# Designing a minibinder for a DUF4440 domain-containing protein

Target, a DUF4440 domain-containing protein: MKKLLIALLLILTTSFAQNEASSQELELESLNAYLLTEYALNKNTKPLNDIATEDFVLINAPGMLENKKQAIDGVVNLDISDVTITVDKVITTEHIGIVIGVLDMKGTIMKRPVPGKIRFSSTFIKVDGKWRLKARTMTPMRMN

Starting binder: GIPEIKATIAEVQEEYAEAGRQIEANKNSPDEDLKTAYKFEHPWSALYIRHYKDKLAEAERRAA

Computed backbone of the complex, before any changes:
């Protein structure tokens, strides 16, 4: 009887921990997709403005370092008709979340076809119980 | 095809050069909009040049 109860308690505690980690990962995946999709498809910068920290930094595909205002202003250069986001990895602690994946956009940047897929890394920090975007890197993926 | 890719490279190379000229011409402008003009276009044109040069090299390999 005691051995079965101890085994059931261990199973329940590992299930709760796994469910919480899964919930944080799903939240971060959804938030990252929301930010990227609204920006690219709808040219809507309000989510980025609201969710990014004031000291947010972006390393864009050409390798430029952009602050929050520059990242928001950059929306004018996009004419995107389709966004596909593949998440390859989510790394979470209690206060840091990192979403790593591939951004595949159809459309144009500066009136030229999007030159390829982008490997992104989006770093979130938890502030007052809410995830905020602290940093992002966009790395072009080469053909082959 | 290969001729079209080469033509595109030449177009983007001219866009890169023009953006560079405009950045230099406007670097001391009292107009903040002019001072920042083309600073997005210049590095993106460089990326597109590399992209199309990669496409050209691949097309030439397949034609060989």
């Amino acid at each position: 009887m005691k051995k079965l109860l101890i085994a059931l308690l261990l199973i329940l505690t590992t299930s709760f921990a796994q469910n919480e980690a899964s919930s944080q990962e799903l939240e971060l995946e959804s938030l990252n997709a929301y930010l990227l999709t609204e920006y690219a498809l709808n040219k809507n910068t309000k989510p980025l403005n609201d969710i990014a920290t004031e000291d947010f930094v972006l390393i864009n595909a050409p390798g430029m370092l952009e602050n929050k205002k520059q990242a928001i202003d950059g929306v004018v250069n996009l004419d995107i008709s389709d966004v596909t986001i593949t998440v390859d990895k989510v790394i979470t602690t209690e206060h840091i979340g990192i979403v790593i994946g591939v951004l595949d956009m159809k459309g144009t940047i500066m009136k030229r076809p999007v030159p390829g897929k982008i490997r992104f890394s989006s770093t979130f920090i938890k502030v007052d119980g809410k995830w905020r975007l602290k940093a992002r890197t966009m790395t072009p993926m080469r053909m082959n | 095809g290969i001729p079209e890719i080469k033509a595109t490279i030449a177009e983007v190379q001219e866009e890169y050069a023009e953006a560079g000229r405009q950045i230099e011409a406007n670097k001391n402008s009292p107009d903040e909009d002019l001072k920042t003009a083309y600073k997005f276009e210049h590095p993106w044109s460089a990326l597109y040049i590399r992209h199309y040069k990669d496409k050209l090299a691949e097309a030439e390999r397949r034609a060989a």

All structures and binding outcomes described here are computed predictions, not experimental measurements.

## Glu11→Gln and Leu47→Glu

The starting binder is the first incumbent, the best design so far, from which each variant is made. Its Glu11, in helix 1, forms a salt bridge with target Arg112, while Leu47, in helix 2, rests against target Ala61, Pro62 and Pro115. Would a variant with Glu11→Gln and Leu47→Glu bind less well?

Result: Yes, it is predicted to bind less well and is dropped. Gln11 only grazes Arg112, and Glu47 retains just Pro62. Both the lost charge pair and a carboxylate on a nonpolar patch could contribute.

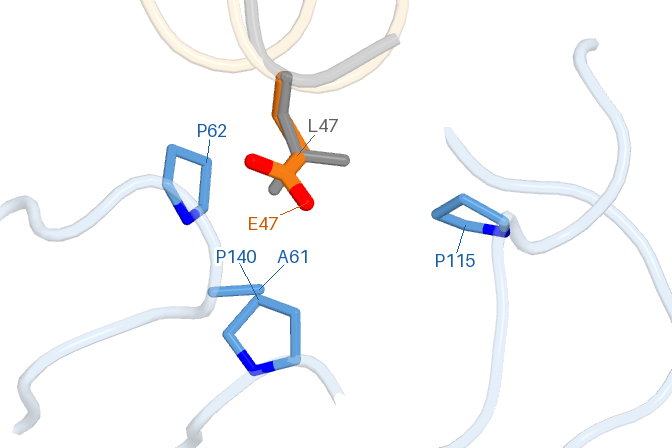
Leu47→Glu beside target Ala61, Pro62, Pro115 and Pro140, with the old side chain gray, the new one orange and target residues blue. Throughout, dashed lines are the polar contacts of just the one model drawn; the text goes by what most predictions agree on, which may be fewer bonds.

## Glu14→Arg

Glu14, in binder helix 1, has no lasting contact with the target. Is the Glu14→Arg version a better binder than the incumbent?

Result: No, the predictions put them on par, and Glu14 stays. Arginine finds no steady partner either, which probably explains why the charge reversal is tolerated.

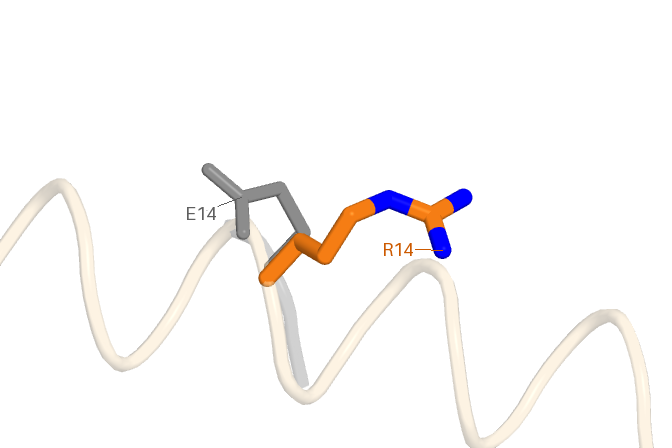
Glu14→Arg, with no target residue near enough to draw.

## Asp54→Arg and Lys55→Asn

In binder helix 2, Asp54 forms a salt bridge with target Arg142, while Lys55 has no regular target partner. Will the target be bound less tightly after Asp54→Arg and Lys55→Asn?

Result: Yes, far less tightly in the prediction, so both are discarded. The variant cannot be placed reliably on the target. Repulsion between Arg54 and Arg142 is a plausible cause, though the mutations are not tested separately.

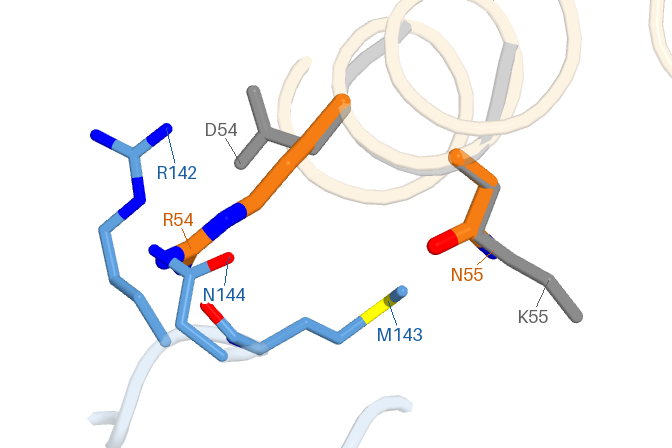
Asp54→Arg and Lys55→Asn, overlaid on the earlier design's pose, with target Arg142, Met143 and Asn144.

## Arg50→Tyr and Tyr52→Arg

On binder helix 2, Arg50 lies near another positive charge, target Arg142, and Tyr52 brushes target Arg112 and Pro113. Do Arg50→Tyr and Tyr52→Arg improve binding?

Result: No, predicted binding is worse, and the incumbent stands. Tyr50 hydrogen-bonds to Arg142, but Arg52 has no steady contact. Binder Phe40 and Pro43 gain packing while Trp44 and Leu47 lose some. Replacing Tyr52 with a positive residue near Arg112 may outweigh the new bond.

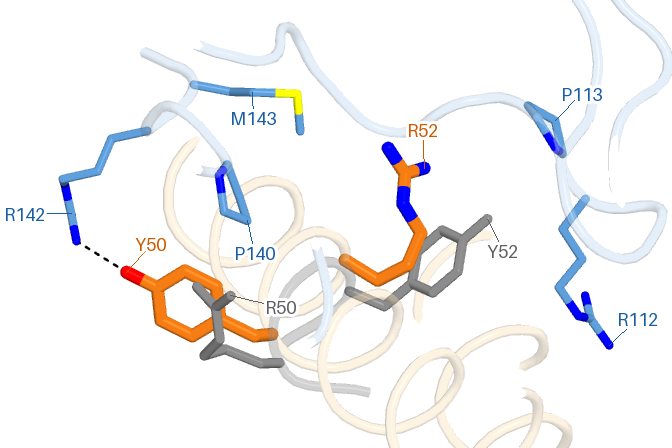
Arg50→Tyr and Tyr52→Arg with target Arg112, Pro113, Pro140, Arg142 and Met143.

## Ala19→Ser and Lys39→Met

Binder Ala19, in helix 1, makes no steady target contact, and Lys39, in helix 2, just reaches target Met64. Do Ala19→Ser and Lys39→Met sacrifice binding strength?

Result: No, computed strength improves, and this variant becomes the incumbent. Ser19 remains unengaged and Met39 only skims target Gln70, so the benefit may be indirect. Binder Phe40 gains packing against target Gly74 and Ile109, and Pro43 against target Pro62. Binder Arg50 no longer sits near target Arg142, although His51 loses its hydrogen bond to the target's Pro115 backbone.

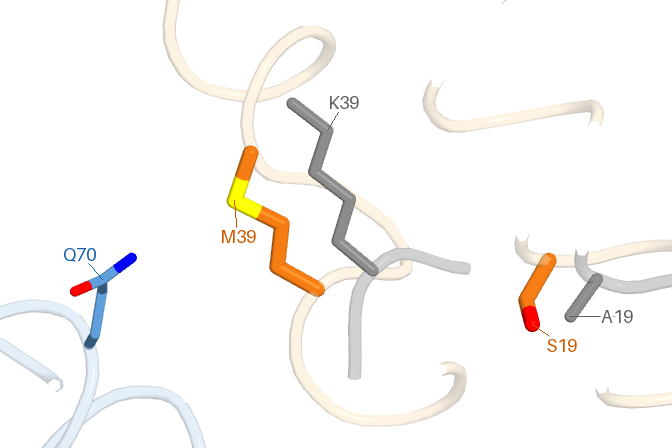
Lys39→Met and Ala19→Ser, with target Gln70.

## Ile23→Val and Arg50→Asn

Neither Ile23 in binder helix 1 nor Arg50 in helix 2 now contacts the target consistently. Would a variant with Ile23→Val and Arg50→Asn bind less well than the incumbent?

Result: No, it is expected to bind better, and both mutations carry forward. Neither new residue engages the target, so direct contacts do not explain the gain. The helix may settle differently: binder Met39 now lies against target Met64 and Gln70, and Phe40 gains target Met64 while losing Ile109.

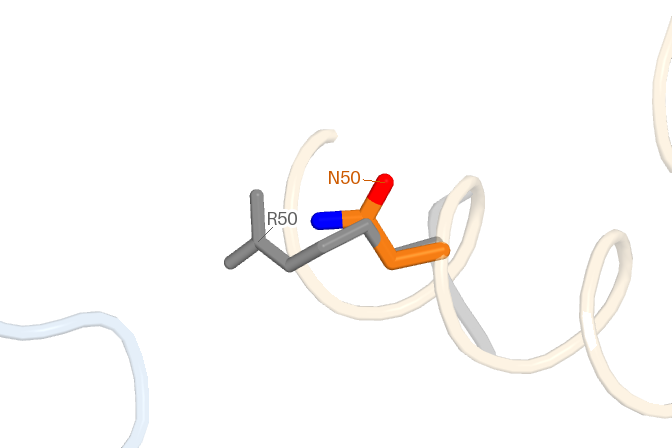
Arg50→Asn, with no target residue within drawing range.

## Trp44→Phe and Asp54→Glu

In binder helix 2, Trp44 spans two target loops, touching Ala61 and Pro62 in one and Ile109 and Met110 in the other. Asp54 pairs with target Arg142. Do Trp44→Phe and Asp54→Glu make a better binder?

Result: No, a far poorer one is predicted, and neither is kept. Glu54 preserves the salt bridge, but Phe44 misses Ala61. Binder Pro43 and Leu47 also lose target Met64 and Pro115, respectively. The smaller ring probably underfills the site, though the longer acid may share the blame.

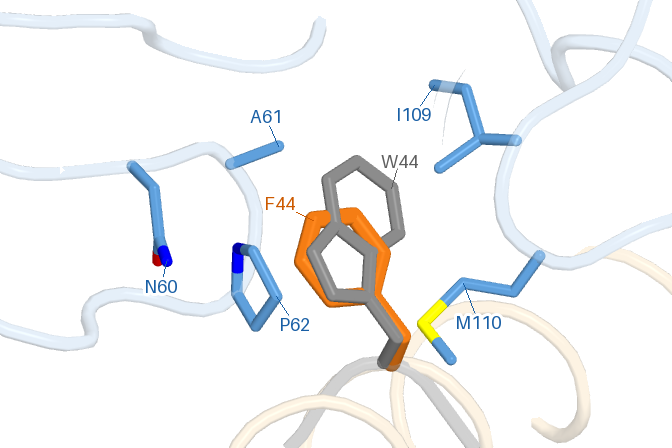
Trp44→Phe among target Asn60, Ala61, Pro62, Ile109 and Met110.

## Phe40→Tyr and Leu47→Met

Phe40, in binder helix 2, nestles among target Met64, Glu66, Gln70, Gly74, Asn77 and Met110. Leu47 covers target Ala61, Pro62 and Pro115. Will the target be held less tightly after Phe40→Tyr and Leu47→Met?

Result: Yes, modelled binding weakens, and the incumbent remains. Met47 keeps leucine's partners, but Tyr40 retains only Met64 and Glu66, and binder Met39 and Pro43 lose packing. The added hydroxyl may keep the ring from seating as before.

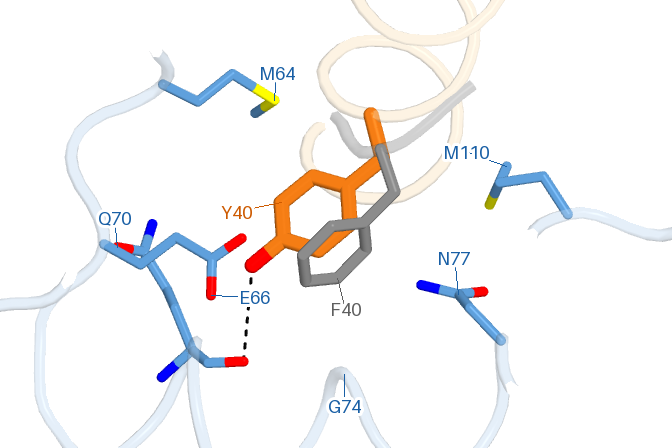
Phe40→Tyr with target Met64, Glu66, Gln70, Gly74, Asn77 and Met110.

## Phe40→Lys

Phe40→Lys alone puts a flexible, positive side chain on the binder where the ring meets that same target patch. Does it sacrifice binding strength?

Result: Yes, predicted strength falls, so Phe40 stays. Lys40 forms a salt bridge with target Glu66, and binder His51 regains its backbone hydrogen bond. These apparently cannot repay the loss of the ring's packing and of neighboring contacts from binder Met39 and Pro43.

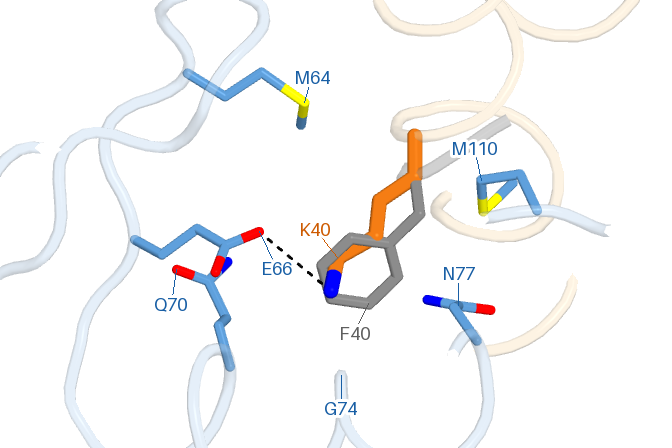
Phe40→Lys with target Met64, Glu66, Gln70, Gly74, Asn77 and Met110.

## Glu11→Leu and Phe40→Ser

Binder Glu11 pairs with target Arg112, and Phe40 covers the target patch around Met64 and Gly74. Does binding go up with Glu11→Leu and Phe40→Ser?

Result: No, it is computed to be much worse, and the variant is set aside. Leu11 hardly meets Arg112, while Ser40 only brushes target Met64, Asn77 and Met110. Losing a salt bridge and a broad packing surface together likely explains the size of the drop.

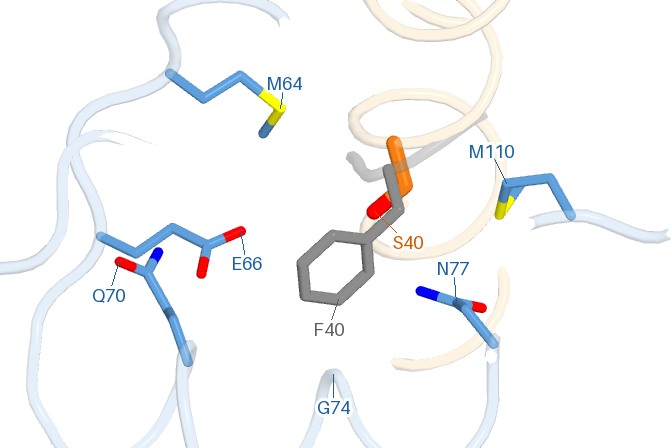
Phe40→Ser with target Met64, Glu66, Gln70, Gly74, Asn77 and Met110.

## Tyr48→Ala

Tyr48, in binder helix 2, hydrogen-bonds to the target backbone at Ile109, Arg112 and Pro113, and leans on Arg112 and Pro115. Would the Tyr48→Ala variant bind less well?

Result: Yes, far less well by prediction, so Tyr48 is retained. No dependable bound arrangement emerges. Alanine has neither the ring nor the hydroxyl, and this single mutation suggests that tyrosine anchors the binder to the target loop.

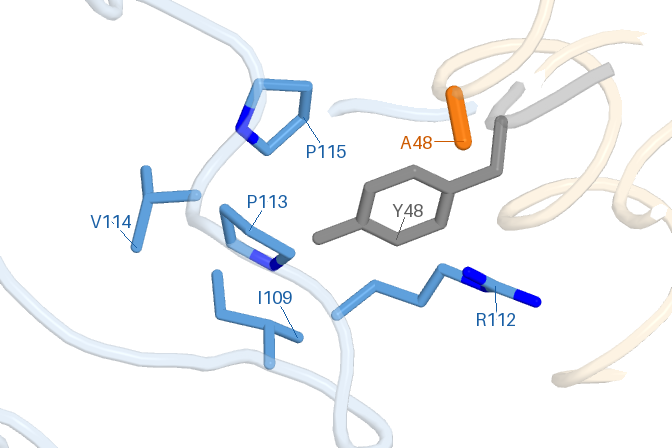
Tyr48→Ala beside target Ile109, Arg112, Pro113, Val114 and Pro115.

## Tyr52→Gln

One helical turn along the binder, Tyr52 makes only glancing contact with target Arg112 and Pro113. Is the Tyr52→Gln version the better binder?

Result: No, it is predicted to be much poorer and is dropped. Gln52 has no steady target contact. Binder Met39 and Phe40 lose packing while Leu47 and Lys55 gain some. Tyrosine's own light contacts do not explain so large a loss; it may support the binder's fold or orientation.

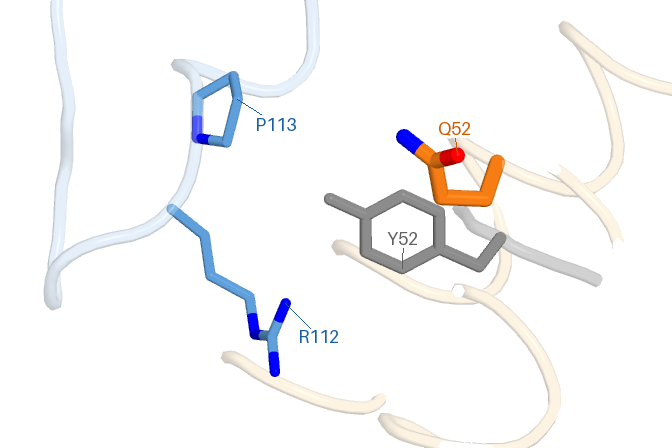
Tyr52→Gln near target Arg112 and Pro113.

## Val12→Leu and Glu41→Gln

Binder Val12, in helix 1, rests on target Arg112, and Glu41, in helix 2, on target Met110. Will the target be bound less tightly after Val12→Leu and Glu41→Gln?

Result: No, about equally tightly in the model, and the incumbent is unchanged. Both replacements keep the same partners, suggesting that these contacts need neither valine's exact shape nor glutamate's charge. Binder Asp33 also comes near the similarly charged target Asp73.

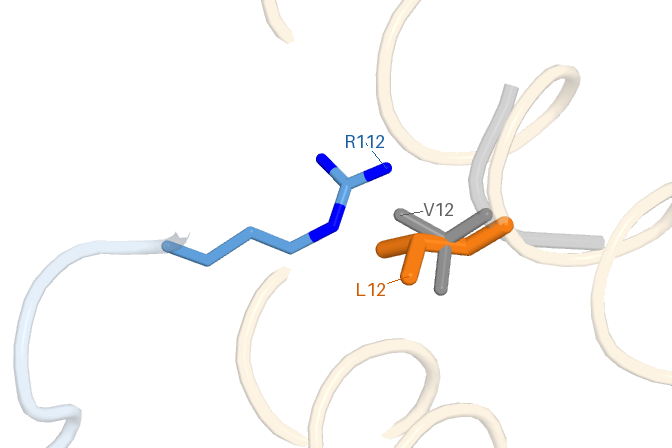
Val12→Leu beside target Arg112.

## Pro43→Tyr

Pro43 sits within binder helix 2, against target Pro62 and Met64. Does Pro43→Tyr cost binding strength?

Result: No, predicted strength improves, making this the new incumbent. Tyr43 keeps both partners and adds target Gly63. Binder Asp33 gains a salt bridge with target Lys69, despite nearing Asp73, and Thr36 hydrogen-bonds to target Gln70. Binder Met39 and Phe40 give up target Gln70 and Met110, respectively. The gain may reflect wider coverage, relief of proline's strain on the helix, or both.

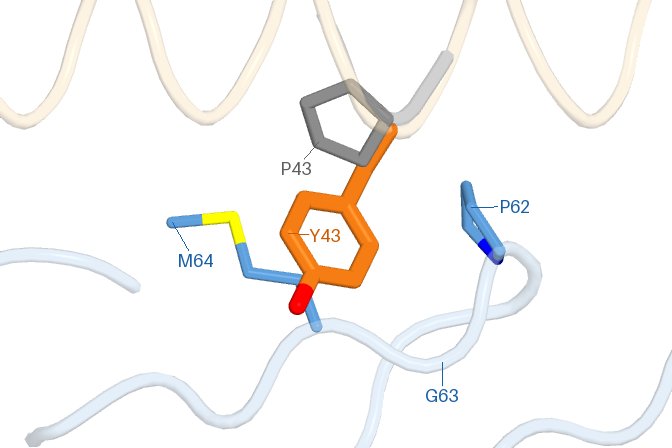
Pro43→Tyr against target Pro62, Gly63 and Met64.

## Tyr48→Leu and His51→Val

Both residues hydrogen-bond from binder helix 2 to the target backbone: Tyr48 at Ile109, Arg112 and Pro113, and His51, in this incumbent, at Pro115. Would a variant with Tyr48→Leu and His51→Val bind less well?

Result: Yes, computed binding is far weaker, and neither is adopted. Leu48 still touches Arg112 and Pro115, and Val51 touches Pro115, but the hydrogen bonds vanish. Nonpolar contact alone seems insufficient for a loop that presents polar backbone groups.

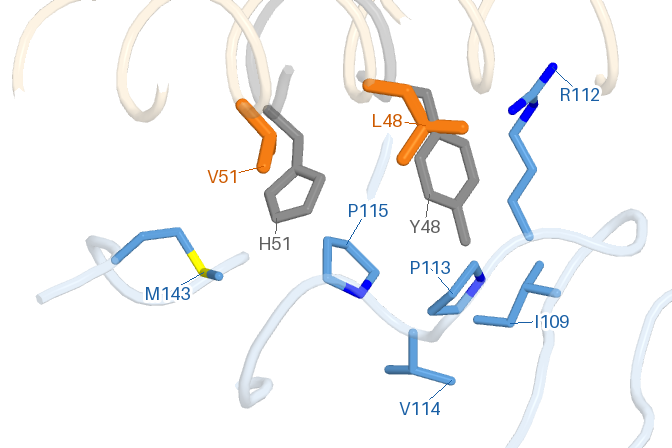
Tyr48→Leu and His51→Val with target Ile109, Arg112, Pro113, Val114, Pro115 and Met143.

## Phe40→Arg and Tyr43→Phe

Binder Phe40 now touches target Met64, Glu66 and Gly74, while Tyr43 covers target Pro62, Gly63 and Met64. Do Phe40→Arg and Tyr43→Phe give a better binder than the incumbent?

Result: No, they are predicted to be comparable, so the incumbent stays. Phe43 keeps the same partners without a hydroxyl. Arg40 lies along target Met64 and Met110, forms a salt bridge with Glu66 and hydrogen-bonds to the Gln70 backbone. This mix may replace the ring better than lysine's salt bridge does, although position 43 also differs between those variants.

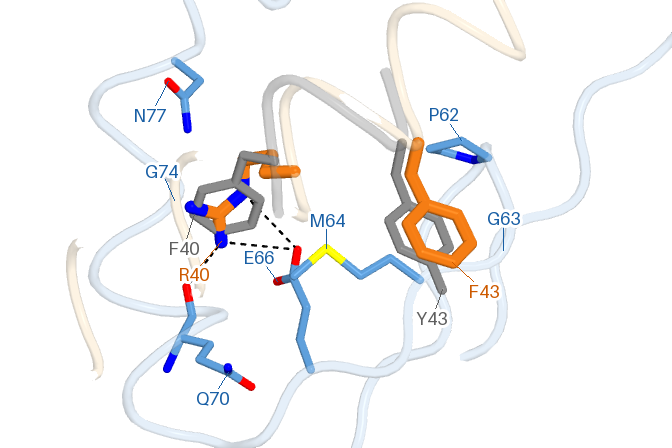
Phe40→Arg and Tyr43→Phe with target Pro62, Gly63, Met64, Glu66, Gln70, Gly74 and Asn77.

## Glu15→Trp

Glu15, in binder helix 1, joins Glu11 in forming salt bridges to target Arg112. Will the target be held less tightly after Glu15→Trp?

Result: Yes, the predicted loss is large, and Glu15 is kept. The variant's position on the target is uncertain. Tryptophan removes a charge partner for Arg112, and its bulk may also crowd the site.

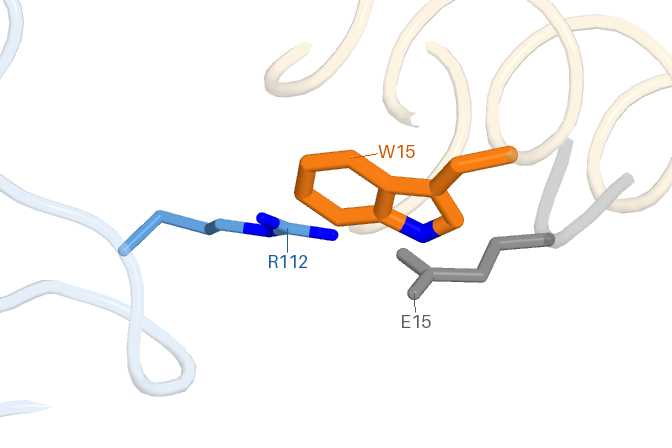
Glu15→Trp beside target Arg112.

## Glu15→Phe and Phe40→Trp

Binder Glu15 pairs with target Arg112, and Phe40 meets target Met64, Glu66 and Gly74. Do Glu15→Phe and Phe40→Trp strengthen binding?

Result: No, modelled binding is far worse, and both are discarded. Again, no reliable complex emerges. Losing Glu15 could suffice, as the preceding variant suggests, so the effect of Trp40 remains unknown.

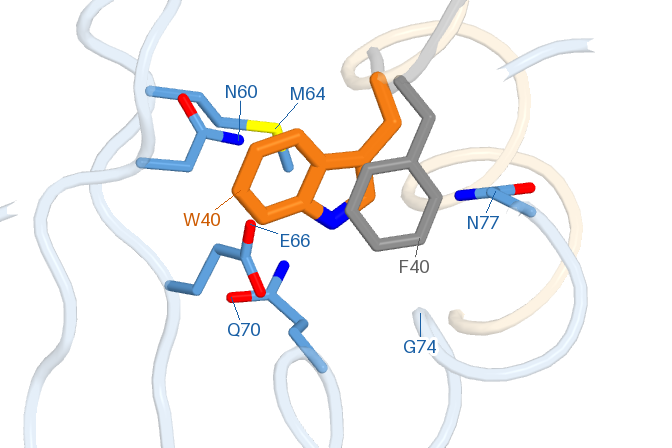
Phe40→Trp, overlaid on the earlier design's pose, with target Asn60, Met64, Glu66, Gln70, Gly74 and Asn77.

## Phe40→Arg and Tyr43→Ser

The binder's Phe40 and Tyr43 share target Met64, with Tyr43 also covering target Pro62 and Gly63. Do Phe40→Arg and Tyr43→Ser sacrifice binding strength?

Result: No, predicted strength is roughly preserved, and the incumbent remains. Arg40 again engages target Glu66, Met110 and the Gln70 backbone, while Ser43 touches only Pro62. A ring at 43 thus seems dispensable alongside Arg40, hinting that removing proline contributes to the earlier gain.

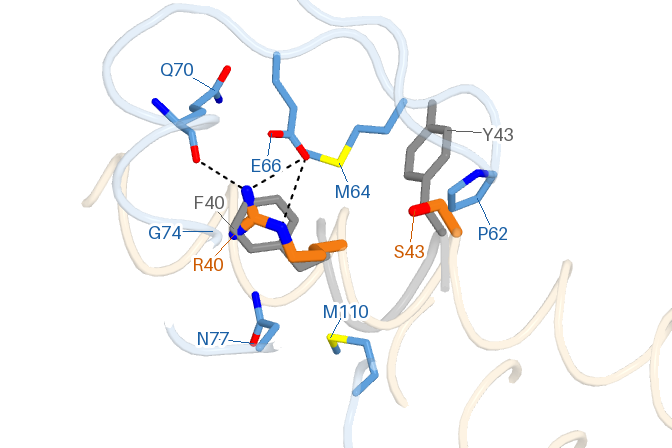
Phe40→Arg and Tyr43→Ser with target Pro62, Met64, Glu66, Gln70, Gly74, Asn77 and Met110.

## The final design and what the target wants

The best design overall carries Ala19→Ser, Ile23→Val, Lys39→Met, Pro43→Tyr and Arg50→Asn. It is predicted to bind far better than the starting binder, with a confidently modelled interface.

Final binder: GIPEIKATIAEVQEEYAESGRQVEANKNSPDEDLKTAYMFEHYWSALYINHYKDKLAEAERRAA

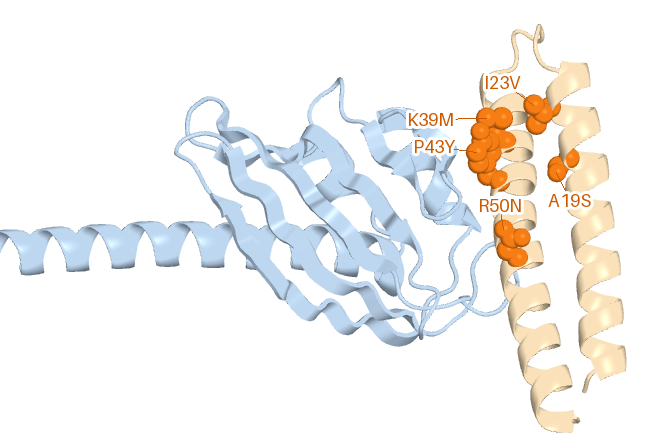
The final complex, with the target pale blue, the binder pale orange and side chains that differ from the start as orange spheres.

The predictions favor a binder that meets the target's loop arginines with acids: Glu11 and Glu15 for Arg112, and Asp54 for Arg142. They also favor hydrogen bonds from Tyr48 and His51 to the target backbone between Ile109 and Pro115, with bulky Trp44 and nonpolar Leu47 over target Ala61 and Pro62. Of these binder residues, only Glu15 and Tyr48 are tested alone.

Binder position 40 does best with phenylalanine, or with arginine that combines packing and polar bonds. At 43, tyrosine is favored over proline, and phenylalanine or serine is tolerated alongside Arg40. In the final model, binder Asp33, Thr36 and Met39 extend the interface to target Lys69, Gln70 and Met64.

The predictions argue against removing the arginine-facing acids, trading backbone hydrogen bonds for plain packing, or placing lysine at 40. Paired mutations also cast doubt on a smaller ring at 44, an acid at 47, and serine or tyrosine at 40. Tyr52 is best kept as well, since a residue can matter greatly to predicted binding while scarcely touching the target.